Engineer: The target is acylphosphatase from Halanaerobiales: MESKVRKHLYISGHVQGVGFRWYTNQQANNLGITGWVKNLNDGRVEAVLVGDKLKVNKMIDLIKQGSPLSEVEDLEIIDEEFQDEFSKFKVKY

The starting antibody Fv, numbered sequentially along each chain, is: VH: QVQLQESGPGLVKPSETLSLTCTVSGGSINTDEYVLTWIRQSPGKGLEWIGHIFDGRITIYNPSLKSRLTISIDTSKTQFSLKLSSVTAADTAIYYCVRSSENGDEEIWGQGTMVTVSS VL: DIQMTQSPSSLSASVGDRVTITCQASQDIGKFFNWYQQKPGKAPKLLIYDASRLQTGVPSRFSGSGSGTDFTFTISSLQPEDIATYFCQHVDFLYSAFGGGTKVEIK

Predicted structure:
Amino acid sequence: MESKVRKHLYISGHVQGVGFRWYTNQQANNLGITGWVKNLNDGRVEAVLVGDKLKVNKMIDLIKQGSPLSEVEDLEIIDEEFQDEFSKFKVKY
Amino acid sequence: QVQLQESGPGLVKPSETLSLTCTVSGGSINTDEYVLTWIRQSPGKGLEWIGHIFDGRITIYNPSLKSRLTISIDTSKTQFSLKLSSVTAADTAIYYCVRSSENGDEEIWGQGTMVTVSS
Amino acid sequence: DIQMTQSPSSLSASVGDRVTITCQASQDIGKFFNWYQQKPGKAPKLLIYDASRLQTGVPSRFSGSGSGTDFTFTISSLQPEDIATYFCQHVDFLYSAFGGGTKVEIK
């Protein structure tokens, strides 16, 4: 039985100014994941991923890989209660 | 409301540098939000992606043009530019500038400018 | 490099007909794929992004489908104002390529 999950990510490393948000947005929409990605003032990237558990896990693997110019050094993942509040995945500013 | 306008010489001699500027009015060229793109269309050849600039400082070029190509941005003038060196007749085309959102749901094209490479 | 093969290169159909255009990518590009309409003397206009999402203001008679290597564009009921050339495009942050175009005419 597939289940929906909500994961909240904080991504550290060389992850801003390297095409990471565009990469993440394209990959999430390709997988049918909803949520958002944004840059934080402290240099990290923050994301919320909502969707099928297997697809979200695949998305996390893609985020660990990162865009070609990025270097992901650490990834904090917070499990949150599923809420079906997003219609698509977006870059936030 | 947002408008893009290409400008530059319509005639360029072979071996010289083609230089075009895209002026954006009524909107932003913030590459934190937008992807700024050059595309050309030659008679009978269709559309060819030249390159884009995004995420503040990342410039990606079509591999076939990369050795001759520079795309740059001037945020103070709300402009971005194309330089293509060592042109030949094969570079004759209509050149378009394009602003797209990173979300893919917003895209605005200039009207295009014809550039002819001829002696 | 990714090649986009678009077919047919031209077609004629009657008003009200269903029109289908296909595009094939030389490798798996997921849904990183758009459709454009271009009328003579004008710049291309984005109709569909992410393979199947309609751009704001685009009539619902236009649709797109596909993922991976095979993509389909459909006009469910051709209208006179749909006379144009249609292009497919692959685009991601590293590369972009267009198909050769399909000229659609009313017979």

Analyst: Every structure and outcome here reflects a computed view of the interface, not a laboratory measurement.

Engineer: Should heavy-chain E102L be considered a gain-of-binding edit?

Analyst: Yes, it is predicted to gain binding, and it becomes the best design so far. In CDR-H3, the glutamate hydrogen-bonds to target Y93 and, through its backbone, to target N25. Leucine instead rests against target W22 and V91, which suggests that covering this nonpolar patch is worth more than those polar bonds.

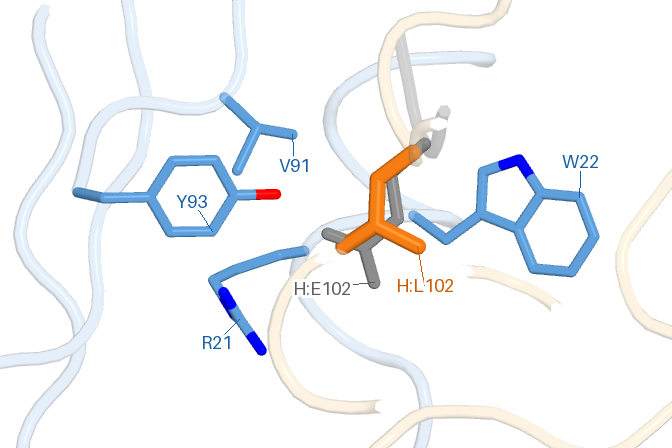
Heavy-chain E102L is shown with the old side chain gray, the new one orange, and target R21, W22, V91 and Y93 blue. In every panel, a dashed line is a polar contact in that particular model; the description keeps to bonds found in a majority of the models.

Engineer: With that leucine carried forward, what's the verdict on heavy-chain D55W?

Analyst: Unfavourable, with much weaker predicted binding. This CDR-H2 aspartate lies against target G17 and G19, hydrogen-bonds to the backbone of V18 and G19, and forms a salt bridge with R21. Tryptophan keeps only the G17 contact, and contacts elsewhere rearrange. A bulky, neutral ring probably cannot replace a carboxylate nestled against that loop.

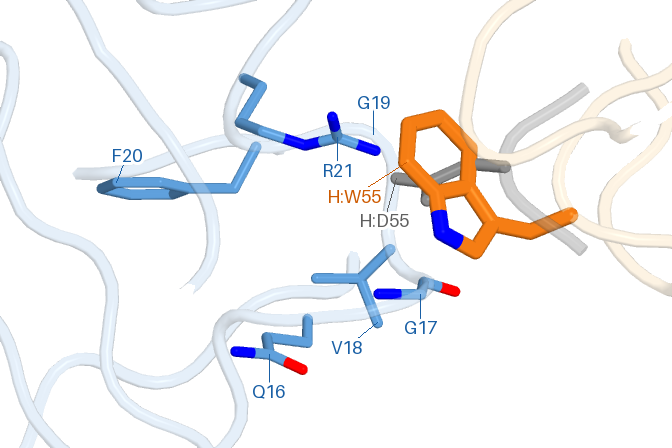
Heavy-chain D55W is shown with target residues Q16 through R21.

Engineer: How does binding shift, if at all, with light-chain F32G?

Analyst: It hardly shifts in the prediction, so phenylalanine stays. The CDR-L1 ring lies across target Q26, Q27 and N30, whereas glycine only grazes N30. Covering these polar helix residues apparently adds little.

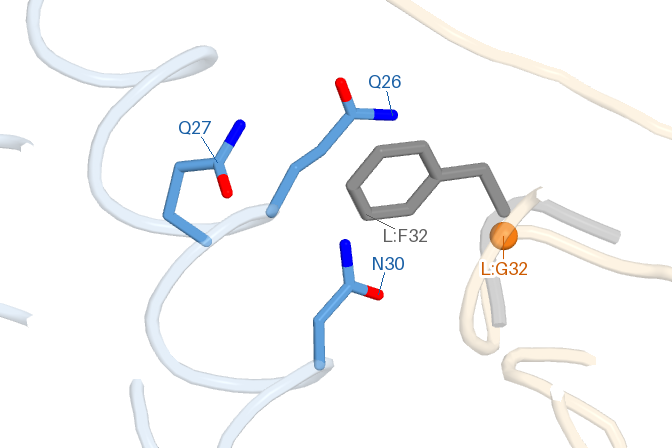
Light-chain F32G is shown with target Q26, Q27 and N30.

Engineer: Will the target be bound less tightly after heavy-chain L102N?

Analyst: Yes, far less tightly, as modelled. Asparagine still meets target W22 and V91, and adds hydrogen bonds to N25 and Y93. However, heavy-chain H52, F54 and N103 lose contact with target W22, G19 and V91, respectively. A polar amide seems a poor match for this patch, despite the added bonds.

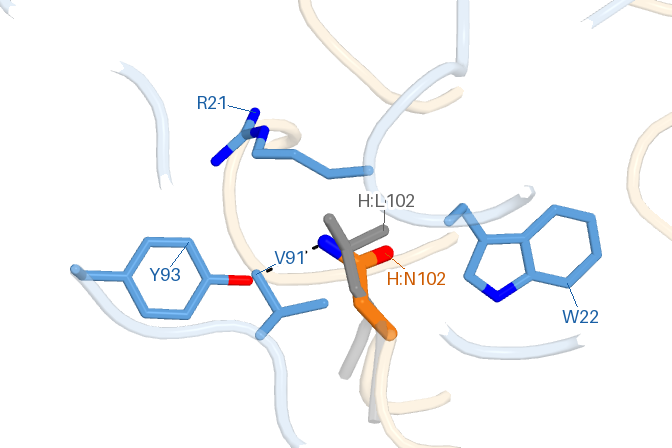
Heavy-chain L102N is shown with target R21, W22, V91 and Y93.

Engineer: Does heavy-chain D55N count as a gain-of-binding edit?

Analyst: No, a large loss is predicted. Asparagine stays against target G17 and G19 but loses the hydrogen bonds to the loop backbone and the R21 salt bridge. Heavy-chain D32 also loses its salt bridge to target R21. Since asparagine is nearly the same size as aspartate, the charged carboxylate is probably what matters.

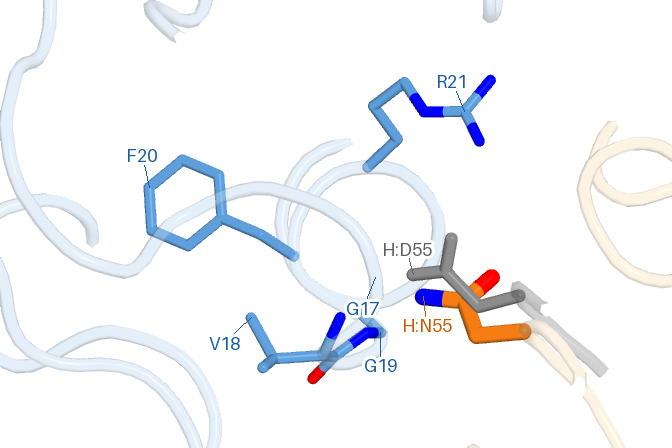
Heavy-chain D55N is shown with target residues G17 through R21.

Engineer: What's the verdict on light-chain F32W?

Analyst: Neutral. Predicted binding is about the same, and the edit is not kept. Tryptophan retains contact with target Q26 and Q27, gives up N30, and hydrogen-bonds to the Q26 backbone. Neither enlarging nor removing the ring seems to matter much.

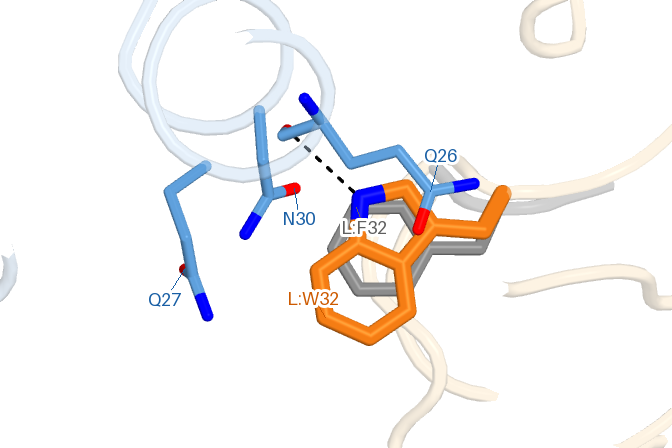
Light-chain F32W is shown with target Q26, Q27 and N30.

Engineer: Can you tell me how binding shifts with heavy-chain L102F?

Analyst: It shifts downward in the prediction. Like leucine, phenylalanine touches target W22 and V91, and its backbone adds a hydrogen bond to N25. The contacts don't explain the drop, though a larger, rigid ring may fit less comfortably.

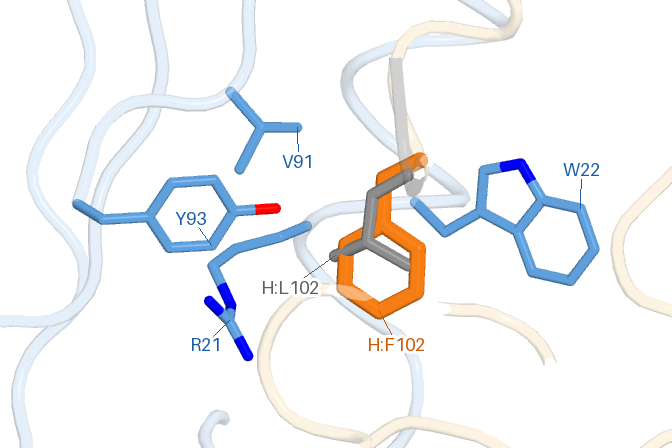
Heavy-chain L102F is shown with target R21, W22, V91 and Y93.

Engineer: Will the target be held less tightly after heavy-chain D55F?

Analyst: Yes, it is expected to be held far less tightly. Phenylalanine makes no lasting contact with the target, forfeiting the aspartate's hydrogen bonds and salt bridge. Heavy-chain F54 and I58 also lose touch with target G19 and G17, respectively. This again points to a need for the carboxylate.

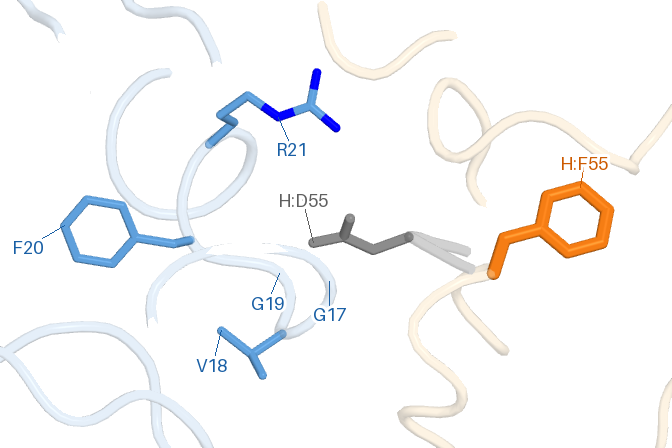
Heavy-chain D55F is shown with target residues G17 through R21.

Engineer: Should light-chain L94I be considered a gain-of-binding edit?

Analyst: No, it is predicted to lose binding. The CDR-L3 leucine sits against target P68, which isoleucine only brushes. Branching closer to the backbone may spoil the fit against the proline ring.

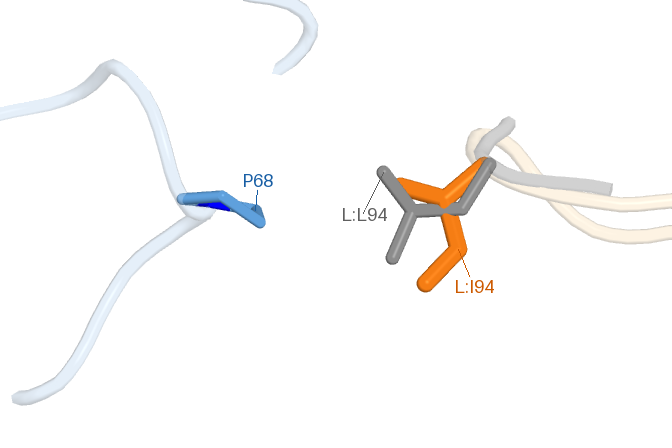
Light-chain L94I is shown with target P68.

Engineer: What's the verdict on light-chain Y49W?

Analyst: Unfavourable, with weaker computed binding. This framework tyrosine has only a glancing contact with target K88, and tryptophan has no consistent contact at all. So small a difference doesn't readily explain the loss.

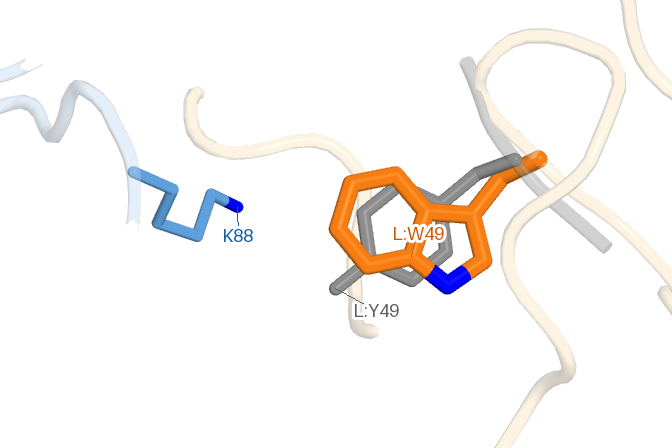
Light-chain Y49W is shown with target K88.

Engineer: How does binding shift, if at all, with light-chain F93N?

Analyst: It shifts upward in the prediction, so this edit joins heavy-chain E102L in the best design so far. The CDR-L3 phenylalanine contacts target W22, Y23, S67 and P68. Asparagine touches G19 and P68, while light-chain K31 settles against target N30. A smaller, polar residue may sit more easily beside these target loops, though the contacts alone don't establish why.

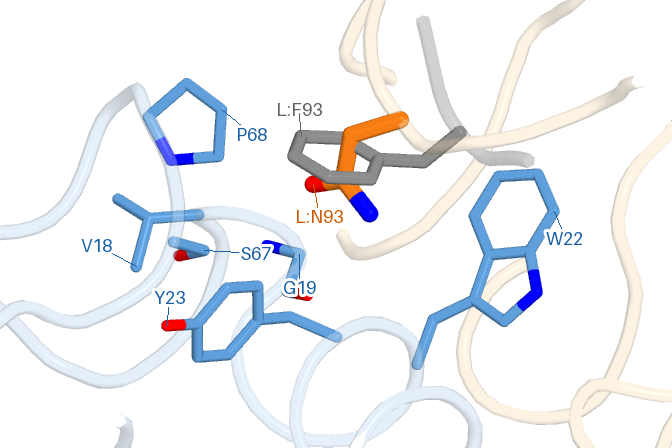
Light-chain F93N is shown with target V18, G19, W22, Y23, S67 and P68.

Engineer: On that design, will the target be bound less tightly after light-chain G30T?

Analyst: Yes, less tightly, as modelled. The CDR-L1 glycine skims target N30, and threonine only skims Q27 and N30, while light-chain F32 loses its N30 contact. The loop may depend on glycine's small size or backbone freedom.

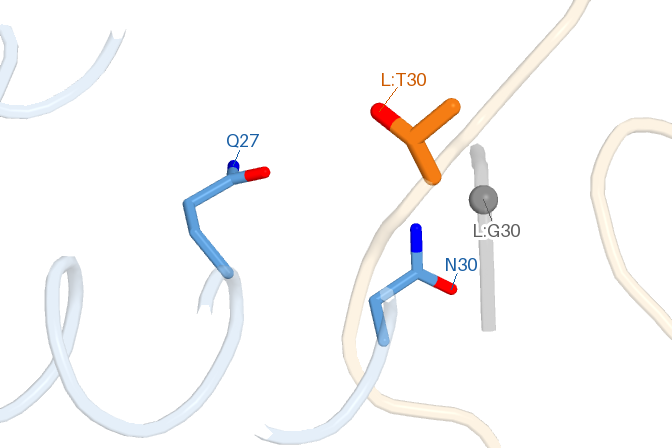
Light-chain G30T is shown with target Q27 and N30.

Engineer: Is light-chain F32I a gain-of-binding edit?

Analyst: No, the predicted effect is neutral, so phenylalanine remains. Isoleucine keeps the contact with target Q26 but drops Q27 and N30. Together with glycine and tryptophan, it suggests a tolerant position.

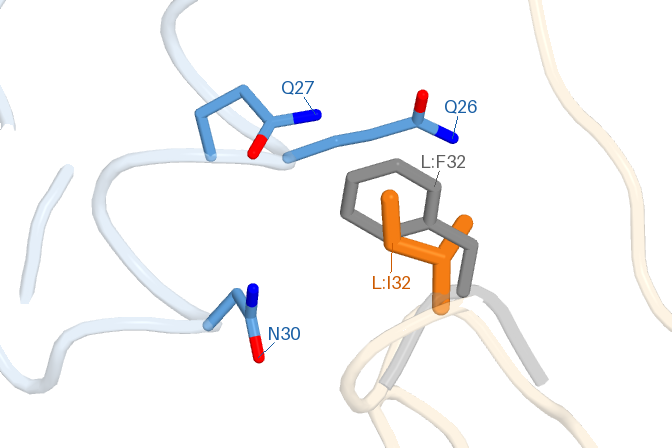
Light-chain F32I is shown with target Q26, Q27 and N30.

Engineer: What's the verdict on heavy-chain E33D?

Analyst: Unfavourable, with much weaker predicted binding. Both residues lean on target Y93 from CDR-H1. Aspartate gains a salt bridge to target R21, but heavy-chain D32 loses its own, and heavy-chain I58 loses contact with target G17. The shorter acid may compete with its neighbour and disturb the arrangement around that arginine.

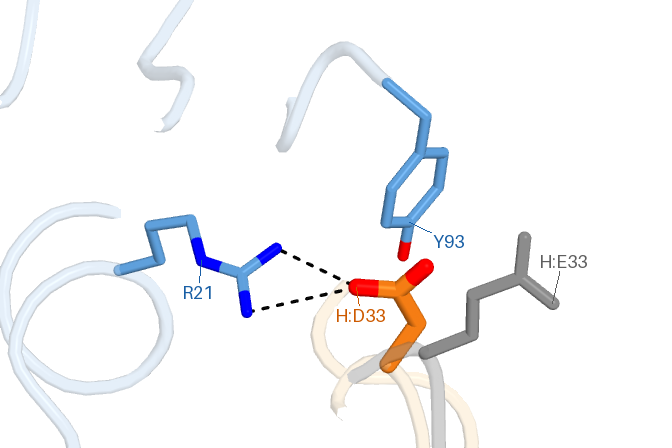
Heavy-chain E33D is shown with target R21 and Y93.

Engineer: Which way does binding shift, if at all, with heavy-chain L102G?

Analyst: Sharply downward, by the prediction. In the best design so far, leucine contacts target R21, W22 and V91, and its backbone hydrogen-bonds to N25. Glycine scarcely reaches W22 and N25, and heavy-chain H52 and N103 lose their close fit with target W22 and V91, respectively. Removing the side chain probably leaves a gap and loosens CDR-H3.

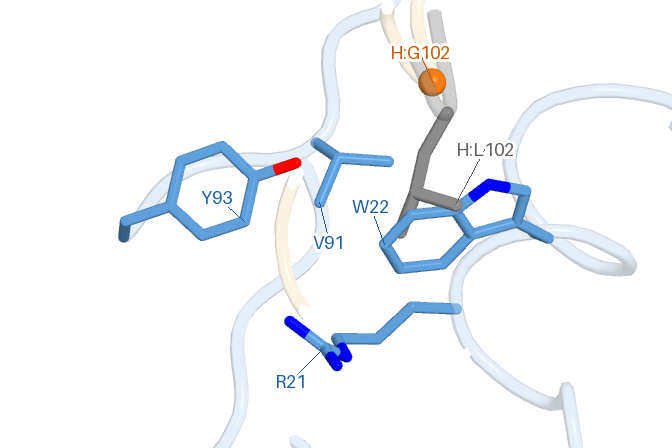
Heavy-chain L102G is shown with target R21, W22, V91 and Y93.

Engineer: Will the target be bound less tightly after light-chain R53N?

Analyst: No, about equally tightly in the prediction, and arginine stays. It hydrogen-bonds from CDR-L2 to target N29, whereas asparagine makes no persistent contact. That bond appears dispensable.

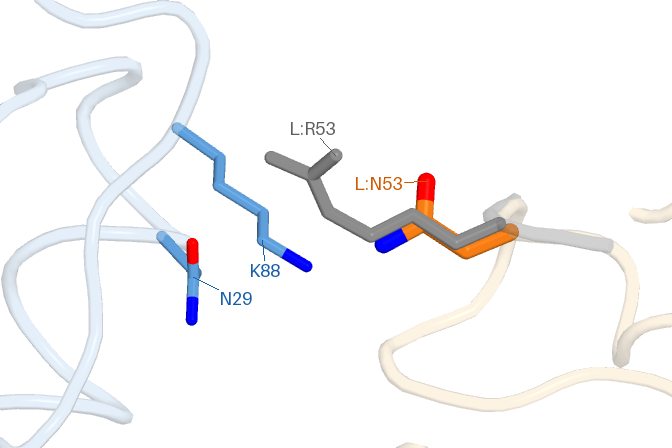
Light-chain R53N is shown with target N29 and K88.

Engineer: Should heavy-chain H52W be considered a gain-of-binding edit?

Analyst: No, it is expected to lose binding. Both rings meet target W22 from CDR-H2, but light-chain contacts rearrange. Among the changes, light-chain N93 gains target W22 and Q26, while light-chain V91 loses target W22 and light-chain R53 loses target N29. The larger ring may crowd the space around the target's tryptophan.

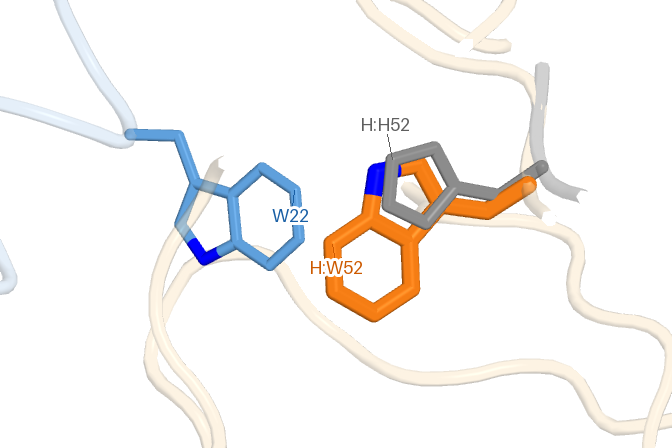
Heavy-chain H52W is shown with target W22.

Engineer: What's the verdict on light-chain L94V?

Analyst: Unfavourable, with weaker modelled binding. Valine still touches target P68, but light-chain N93 no longer does. Like isoleucine in the earlier trial, valine branches next to the backbone, which may suit this loop less well than leucine's shape.

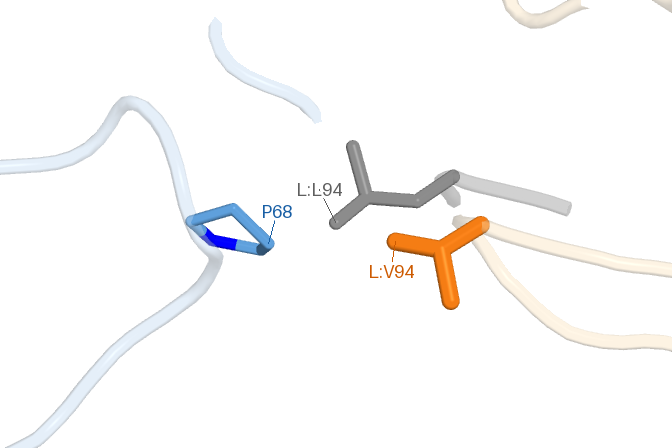
Light-chain L94V is shown with target P68.

Engineer: Which design is best overall?

Analyst: The one carrying heavy-chain E102L and light-chain F93N. It is predicted to bind far better than the starting design, with a confidently modelled interface.

Its sequence is: VH: QVQLQESGPGLVKPSETLSLTCTVSGGSINTDEYVLTWIRQSPGKGLEWIGHIFDGRITIYNPSLKSRLTISIDTSKTQFSLKLSSVTAADTAIYYCVRSSLNGDEEIWGQGTMVTVSS VL: DIQMTQSPSSLSASVGDRVTITCQASQDIGKFFNWYQQKPGKAPKLLIYDASRLQTGVPSRFSGSGSGTDFTFTISSLQPEDIATYFCQHVDNLYSAFGGGTKVEIK

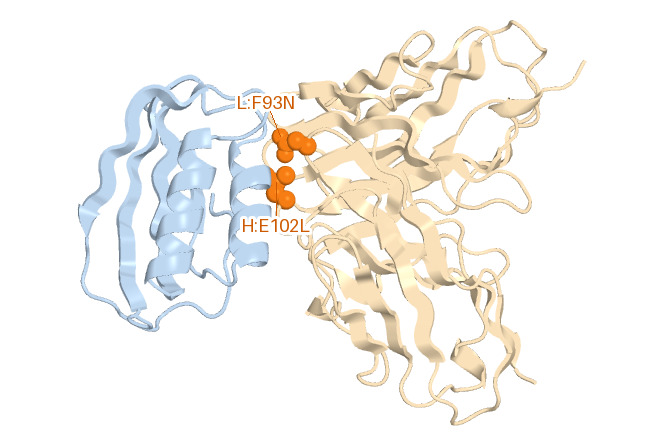
The final complex is shown with the target pale blue, the binder pale orange, and the side chains from heavy-chain E102L and light-chain F93N as orange spheres.

Engineer: What does this target want from a binder?

Analyst: The predictions favour aspartate at heavy-chain 55, where it engages the backbone of target V18 and G19 and the charge of R21. Heavy-chain D32 shares that arginine, with glutamate preferred over aspartate beside it at 33. Against target W22 and V91, they favour a medium-sized nonpolar side chain at heavy-chain 102, where leucine beats glutamate, asparagine, phenylalanine and glycine. Near target P68, they prefer asparagine to phenylalanine at light-chain 93, and leucine to isoleucine or valine at 94.

Light-chain 32 and 53 tolerate the edits tried. The predictions argue against removing the heavy-chain 55 carboxylate, placing tryptophan at heavy-chain 52 or light-chain 49, or replacing light-chain G30 with threonine. They also caution against adding a hydrogen bond or salt bridge at the expense of neighbouring contacts.